An arginine stood out at one end of an otherwise largely hydrophobic site on the target, an integrating conjugative element protein from Pseudomonas. The binder was a helical minibinder of 66 residues. All structures were computed, and all outcomes were predictions drawn from the modelled interfaces, not measurements.

Target sequence: MKRSWILLSGVLVVGSLSAFANPDTRAPFVYNEAALLPIRSLSLQPGQVQAKTVDLPGITALFLIGDDPLSLRWLQQRLPQLQNLGAVGLVVNVESAAALRDLRNLAPGVSLTPMVGDDFASRLGLSHYPVLITATAIEQ

Starting binder: DDEDVEELISIVRSMLKTVSRLERIAYRLYRASNGGDDQIAQAIYIYLVVTRQLLILILKELKSAQ

In silico complex, binder last:
């Protein structure tokens, strides 16, 4: 059981890095963030997250949010903490460029990037956001 | 089977070193790019952060299989 998932996970990560390493196999890359939207993370939805202790030495403080009202309130409440930690934010469900811009306006000094979060969240047993992930804790 | 897991651990450690170097370079480029084009630099930096953290999680899972 665990061994099967570990081997599959290793293959997926290697495949992802290969895509980054071989840009010549694609049309000229023009990064257009709006063309990535909407971002949908099928396994994640707004909701409650129970705090728990973890042991993940070496990770950067990272948080997951969406464009829903719970995420907006959480971001406003937590902004000083997120700034102090140098945390980076993944916007794992966001409808539009306007919604993303509104989130960024609420979070000066904190990087927000739209990204499907399903694989990252599943490895931590997470199905809800907003959530902050540090080397020692997962908390809302 | 056990030899394959140890080889995967070794490979993931090597990838982690490389990605960590790339992340540090990308961070410097992102910080130097203040202004209108920083979305590309930010995206590259954040994707490398996420990649490094996935490798850390995978490495932990591989070690637990031994």
């Amino acid at each position: 059981m665990k061994r099967s998932w570990i081997l599959l996970s290793g293959v997926l990560v290697v495949g992802s890095l290969s895509a980054f390493a071989n840009p010549d196999t694609r049309a000229p890359f023009v990064y257009n963030e709006a063309a990535l939207l909407p971002i949908r993370s099928l396994s994640l939805q707004p909701g409650q997250v129970q705090a728990k202790t973890v042991d993940l030495p070496g990770i950067t403080a990272l948080f997951l949010i969406g464009d829903d009202p719970l995420s907006l309130r959480w971001l406003q409440q937590r902004l000083p903490q997120l700034q102090n930690l140098g945390a980076v934010g993944l916007v794992v469900n966001v409808e539009s460029a306007a919604a993303l811009r509104d989130l960024r306006n609420l979070a000066p000094g904190v990087s927000l990037t739209p990204m499907v979060g399903d694989d990252f969240a599943s490895r931590l047993g997470l199905s809800h956001y907003p959530v902050l992930i540090t080397a020692t804790a997962i908390e809302q | 089977d056990d030899e394959d897991v140890e080889e995967l651990i070794s490979i993931v450690r090597s990838m982690l070193k490389t990605v960590s170097r790339l992340e540090r370079i990308a961070y410097r480029l992102y910080r130097a790019s203040n202004g209108g084009d920083d979305q590309i630099a930010q995206a590259i930096y954040i994707y490398l952060v996420v990649t490094r953290q996935l490798l850390i999680l995978i490495l932990k899972e591989l070690k637990s299989a031994q």

The binder's second helix supplied most contacts, running from target Y31 across the strands bearing V88, L90 and T113 to the arginine, R123, which formed a salt bridge with binder E61. Each candidate was compared with the parent sequence, the best design up to that point.

A41Y enlarged a second-helix alanine that had no lasting contact with the target. Predicted binding was level with that of the parent sequence. The tyrosine also found no partner, which probably explained the tie, although binder Q42 gained a hydrogen bond to target S111.

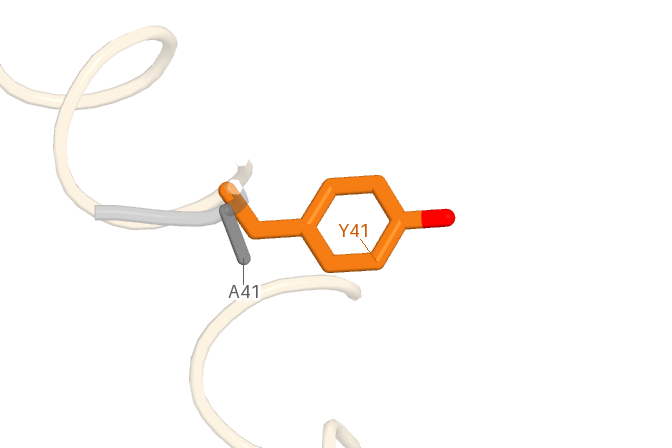
A41Y, with no target residue near enough to draw; close-ups show the old side chain in gray, the new one in orange and target residues in blue. These views use one predicted model apiece and draw its polar contacts as dashes; the text follows the consensus of the predictions, so the two can differ.

R52K replaced a second-helix arginine that hydrogen-bonded to target T60 and the backbone of target G58. The predicted consequence for complex formation was a loss. Lysine kept both bonds, so the local contacts did not explain the result. Elsewhere contacts came and went, with binder L57 losing target R123.

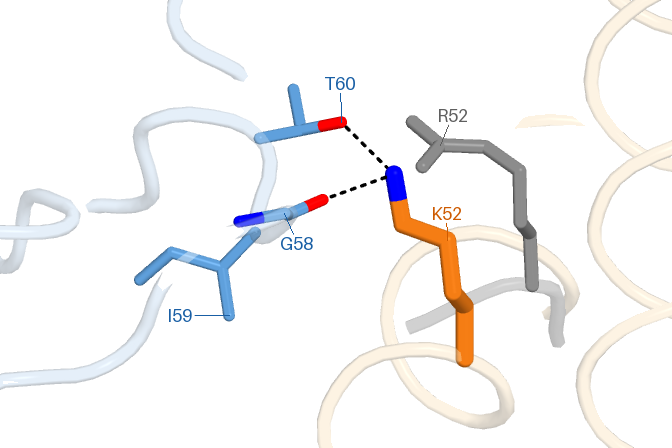
R52K beside target G58, I59 and T60.

V50I and I58H came together in the second helix, where V50 had rested on target L90 and M115, and I58 on target S9, V13 and R123. This candidate was a weaker predicted binder than the parent sequence. The pose shifted, I50 added target L62, and H58 touched only target I6. Crowding at 50 or lost hydrophobic contact at 58 could have been responsible.

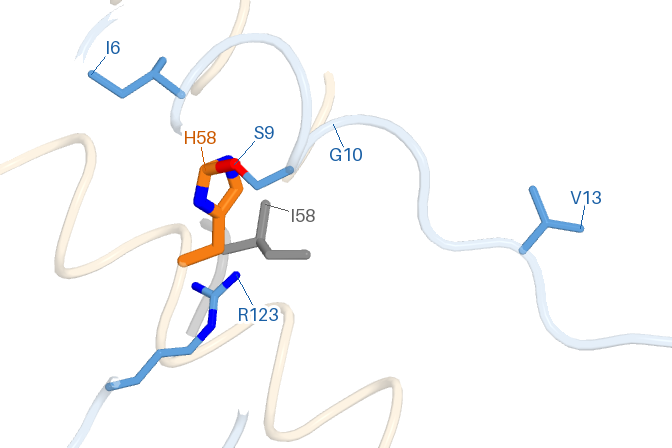
I58H among target I6, S9, G10, V13 and R123.

The next candidate combined R52I, at the arginine bonded to the target's G58–T60 loop, with L57I, at a leucine nestled among target L56, F120, R123 and L124. Introduced together, they were a large setback for predicted binding. I52 lost hold of the target, and I57 kept only L124. Isoleucine has no side-chain hydrogen-bond donor and branches closer to the backbone than leucine, so either replacement may have contributed.

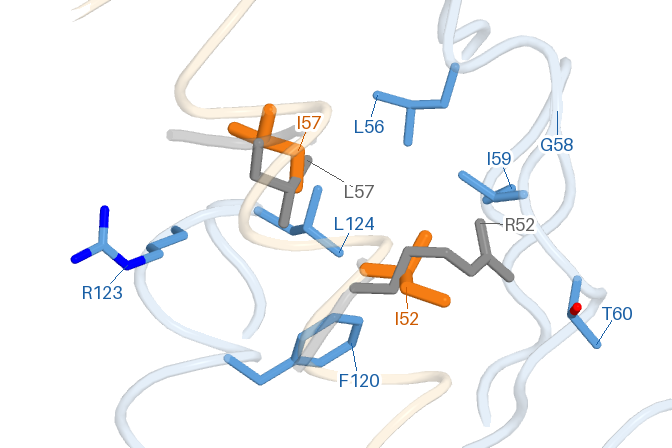
R52I and L57I with target L56, G58, I59, T60, F120, R123 and L124.

A65M lengthened a residue near the binder's C-terminus that only grazed target R3 and I6. It amounted to a neutral replacement for predicted binding. Methionine made no persistent contact. Binder M15 and T51 lost target V14 and L17, respectively, which suggested that those contacts were dispensable.

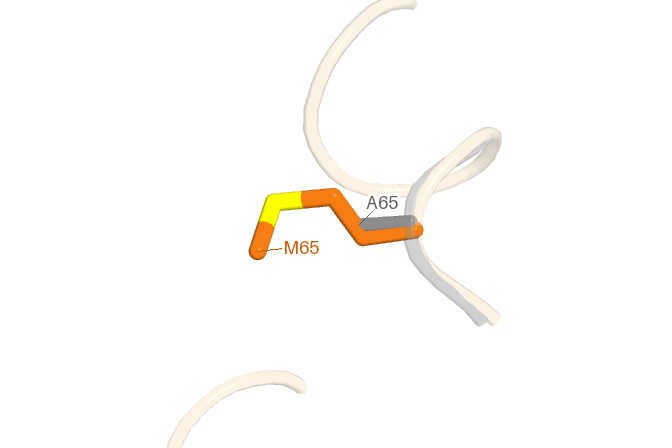
A65M, with the old binder laid onto the new pose and no target residue close enough to draw.

L48H replaced a second-helix leucine that had no regular partner on the target. Of the parent sequence and this candidate, the better predicted binder was the candidate. The pose shifted and H48 lay against target V13 and L17, while binder Y45 gained target V88 and binder I46 gained target L112. The flat imidazole ring may have suited the face of that target helix, though the new pose could also have mattered. L48H was carried forward.

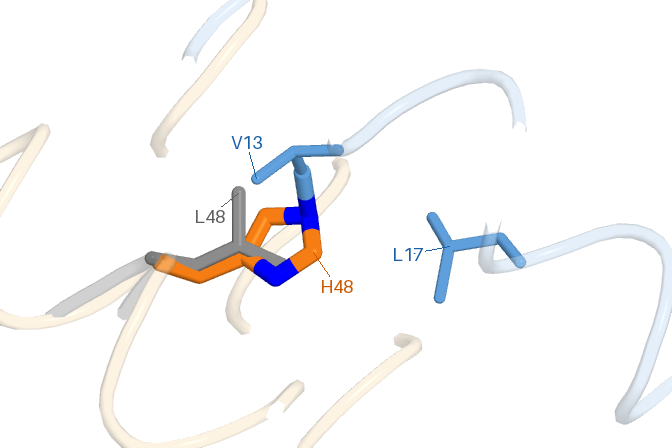
L48H next to target V13 and L17, with the old binder laid onto the new pose.

L29I altered a first-helix leucine that leaned on target F20. The computed result for binding was parity with the parent sequence. Isoleucine touched the same ring, so either aliphatic shape appeared to serve, and binder I46 lost target L112 at no evident cost.

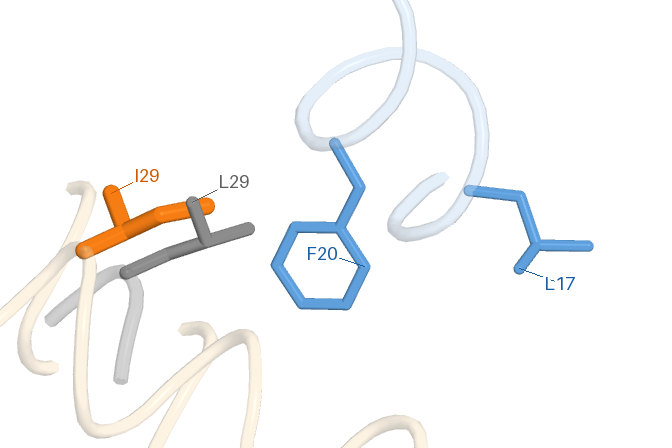
L29I near target L17 and F20.

L22F put an aromatic ring in place of a first-helix leucine touching target L17. It made no appreciable difference to predicted complex formation. Phenylalanine did not keep the contact, which implied that this position contributed little.

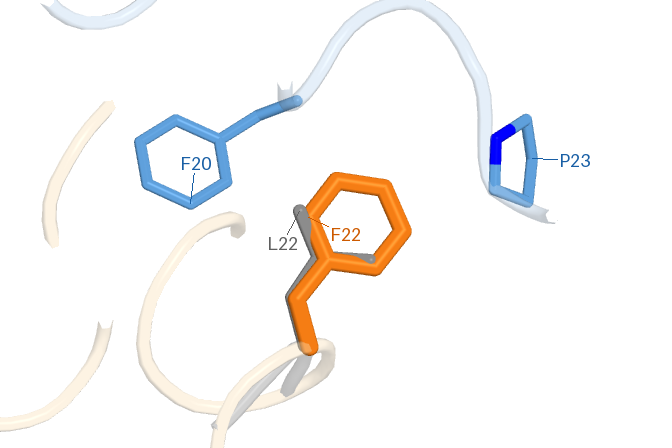
L22F with target F20 and P23, the old binder laid onto the new pose.

I46V shortened a second-helix isoleucine that lay across target V88, S111, L112 and T113. The candidate was predicted to bind more strongly than the parent sequence. Valine kept only V88 and T113, while binder Y30 lost its hydrogen bond to target S111 and binder Y45 lost target V88. The contacts alone did not explain the gain, but a smaller side chain may have sat more easily against the strands. I46V joined the parent sequence.

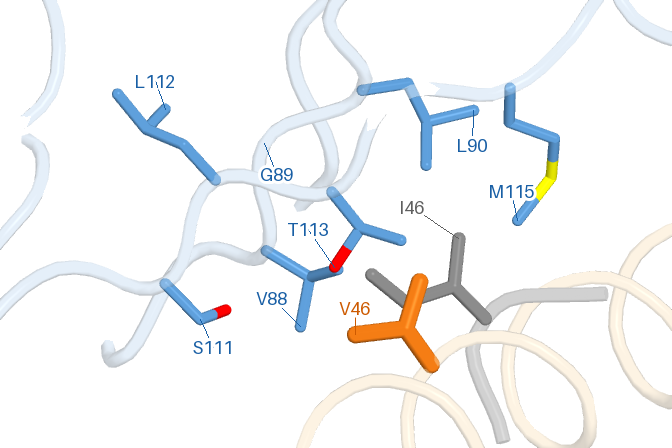
I46V facing target V88, G89, L90, S111, L112, T113 and M115.

V5I changed a valine early in the first helix that had no stable target contact. In this binder it was a neutral change for predicted binding. Isoleucine likewise stayed out of the interface, presumably leaving its extra carbon nothing to touch.

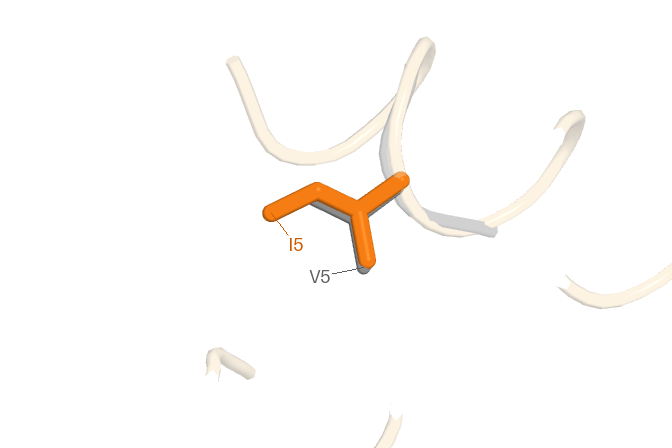
V5I, with the old binder laid onto the new pose and no target residue within drawing range.

I40V trimmed an isoleucine near the start of the second helix that touched target Y31. It counted as neither an upgrade nor a downgrade to modelled binding. Valine still reached Y31, so the deleted carbon seemed unnecessary, and binder Y47 picked up target V13.

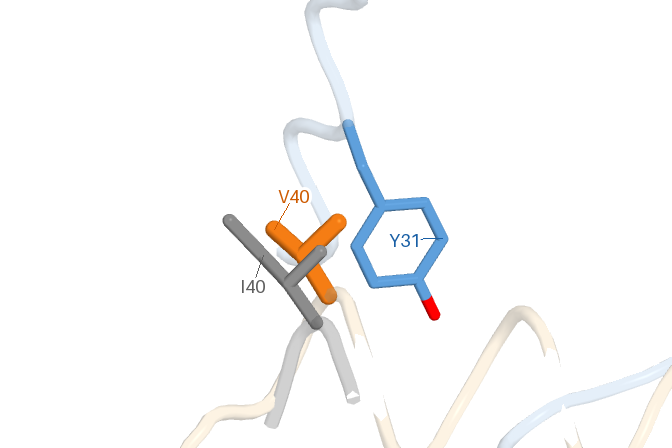
I40V beside target Y31.

I40Y and A43N replaced residues a helical turn apart, both of which had contacted target Y31. Between the parent sequence and this candidate, the predictions favored the candidate. Y40 met target F20, F29 and Y31 and hydrogen-bonded to the backbone of target S16. N43 hydrogen-bonded to target Y31, E33 and T113, and binder Y47 also lay against T113. An aromatic ring among aromatics and an amide among polar groups were both plausible reasons, but neither replacement was tested alone. Both were kept.

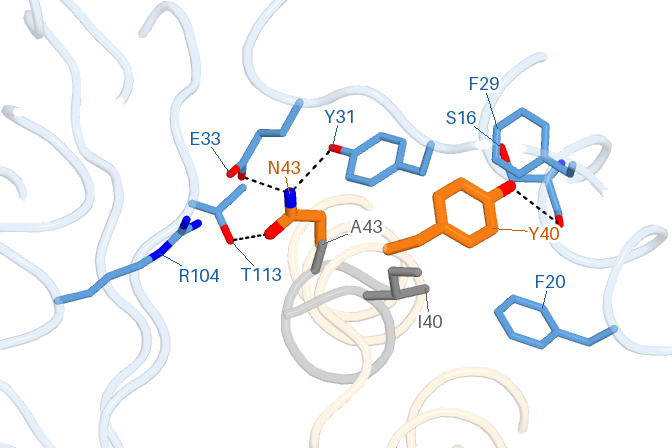
I40Y and A43N with target S16, F20, F29, Y31, E33, R104 and T113.

V50A and Q53N shortened neighbors on the second helix. V50 had touched target L90 and M115, while Q53 had lain against target I59 and T60 and hydrogen-bonded to the T60 backbone. Predicted binding matched that of the parent sequence. A50 kept only M115, and N53 retained the backbone bond and I59 while reaching target F120. New contacts, including binder V49 with target V88, may have offset the losses.

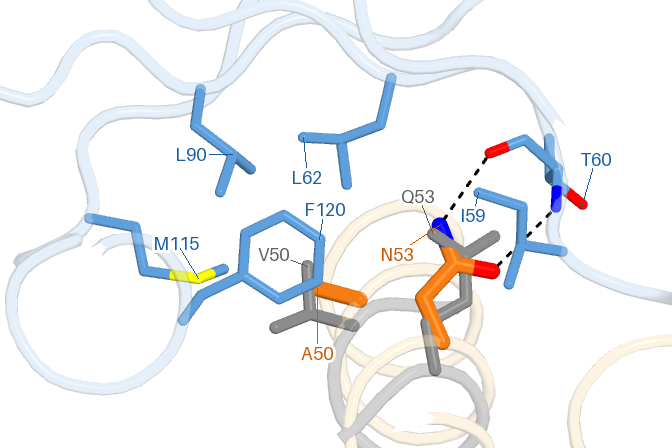
V50A and Q53N among target I59, T60, L62, L90, M115 and F120.

Q39A cut back a glutamine at the start of the second helix that rested against target R104. The predicted effect on complex formation was negligible. Alanine merely brushed target Y31, E33 and R104, and binder Y30 regained its hydrogen bond to target S111. The glutamine's contact was probably minor.

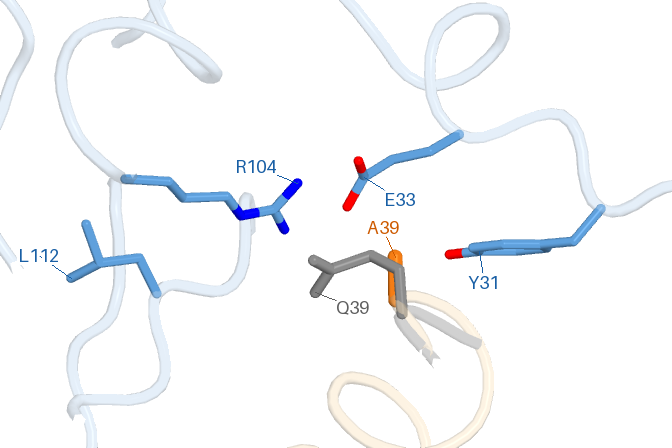
Q39A near target Y31, E33, R104 and L112.

Q53D placed an acid at the glutamine that touched target I59 and T60 and bonded to the T60 backbone. The candidate was about equal to the parent sequence in predicted binding. Aspartate preserved those interactions and added target F120. Glutamine, asparagine and aspartate all offer an acceptor oxygen, which might explain why each maintained the bond.

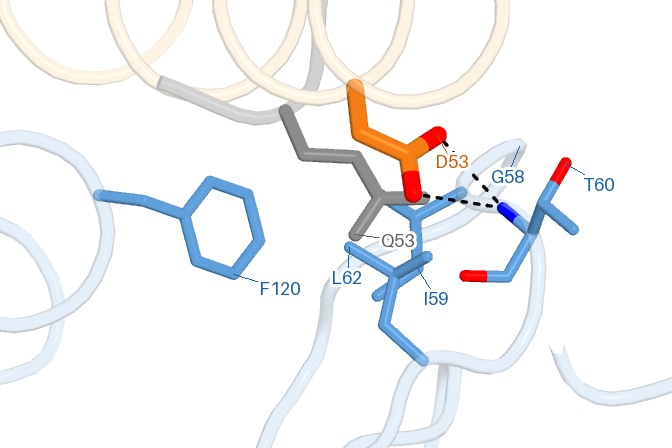
Q53D with target G58, I59, T60, L62 and F120.

S64A removed a hydroxyl near the binder's C-terminus that had no consistent target partner. The replacement was neutral for computed binding. Alanine had no partner either, as expected for a position beyond the working interface.

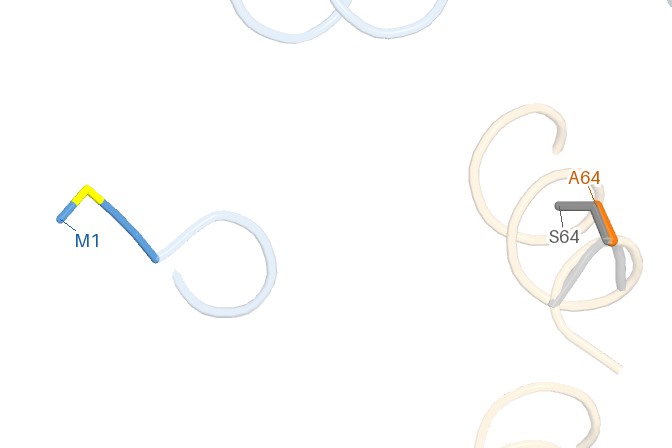
S64A near target M1.

T51Q and S64L changed a second-helix threonine that only skimmed target V13 and the same unengaged serine. Together they left predicted binding about where it had been. Q51 lightly brushed target V13 and V14, and L64 made no lasting contact, so both were probably too peripheral to matter.

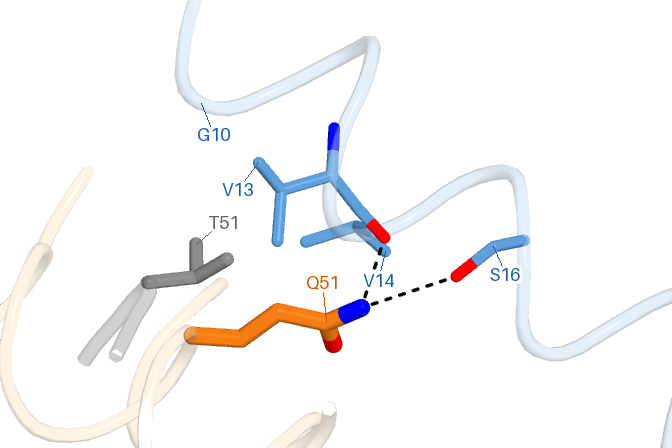
T51Q beside target G10, V13, V14 and S16.

The best design overall carried I40Y, A43N, I46V and L48H. Its predicted binding was far better than that of the starting binder, and its interface was modelled with confidence.

Final binder: DDEDVEELISIVRSMLKTVSRLERIAYRLYRASNGGDDQYAQNIYVYHVVTRQLLILILKELKSAQ

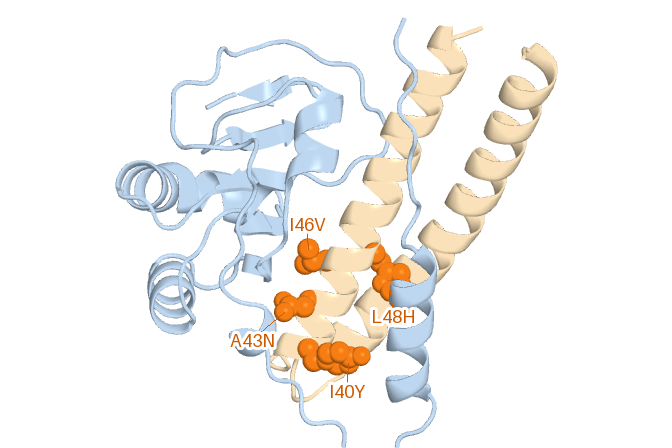
The whole final complex, with the target in pale blue, the binder in pale orange and side chains that differ from the start as orange spheres.

The predictions favored a binder whose second helix matched the target's chemistry along its length. At one end, they favored tyrosine at binder 40 among target F20, F29 and Y31, paired with asparagine at 43 for target Y31, E33 and T113. In the middle, they preferred valine to isoleucine at binder 46, against target V88 and T113, and histidine to leucine at 48, against target V13 and L17. A small hydrophobic residue suited binder 50, beside target M115, and an acceptor oxygen appeared sufficient at 53 for the target T60 backbone.

At the other end, the favored design retained arginine at binder 52 for the target's G58–T60 loop, leucine at 57 among target L56, F120, R123 and L124, and I58 and E61 against target R123. The predictions argued against lysine at 52, against V50I with I58H, and most strongly against R52I with L57I. Replacements tried in the first helix or near the C-terminus offered no predicted gain.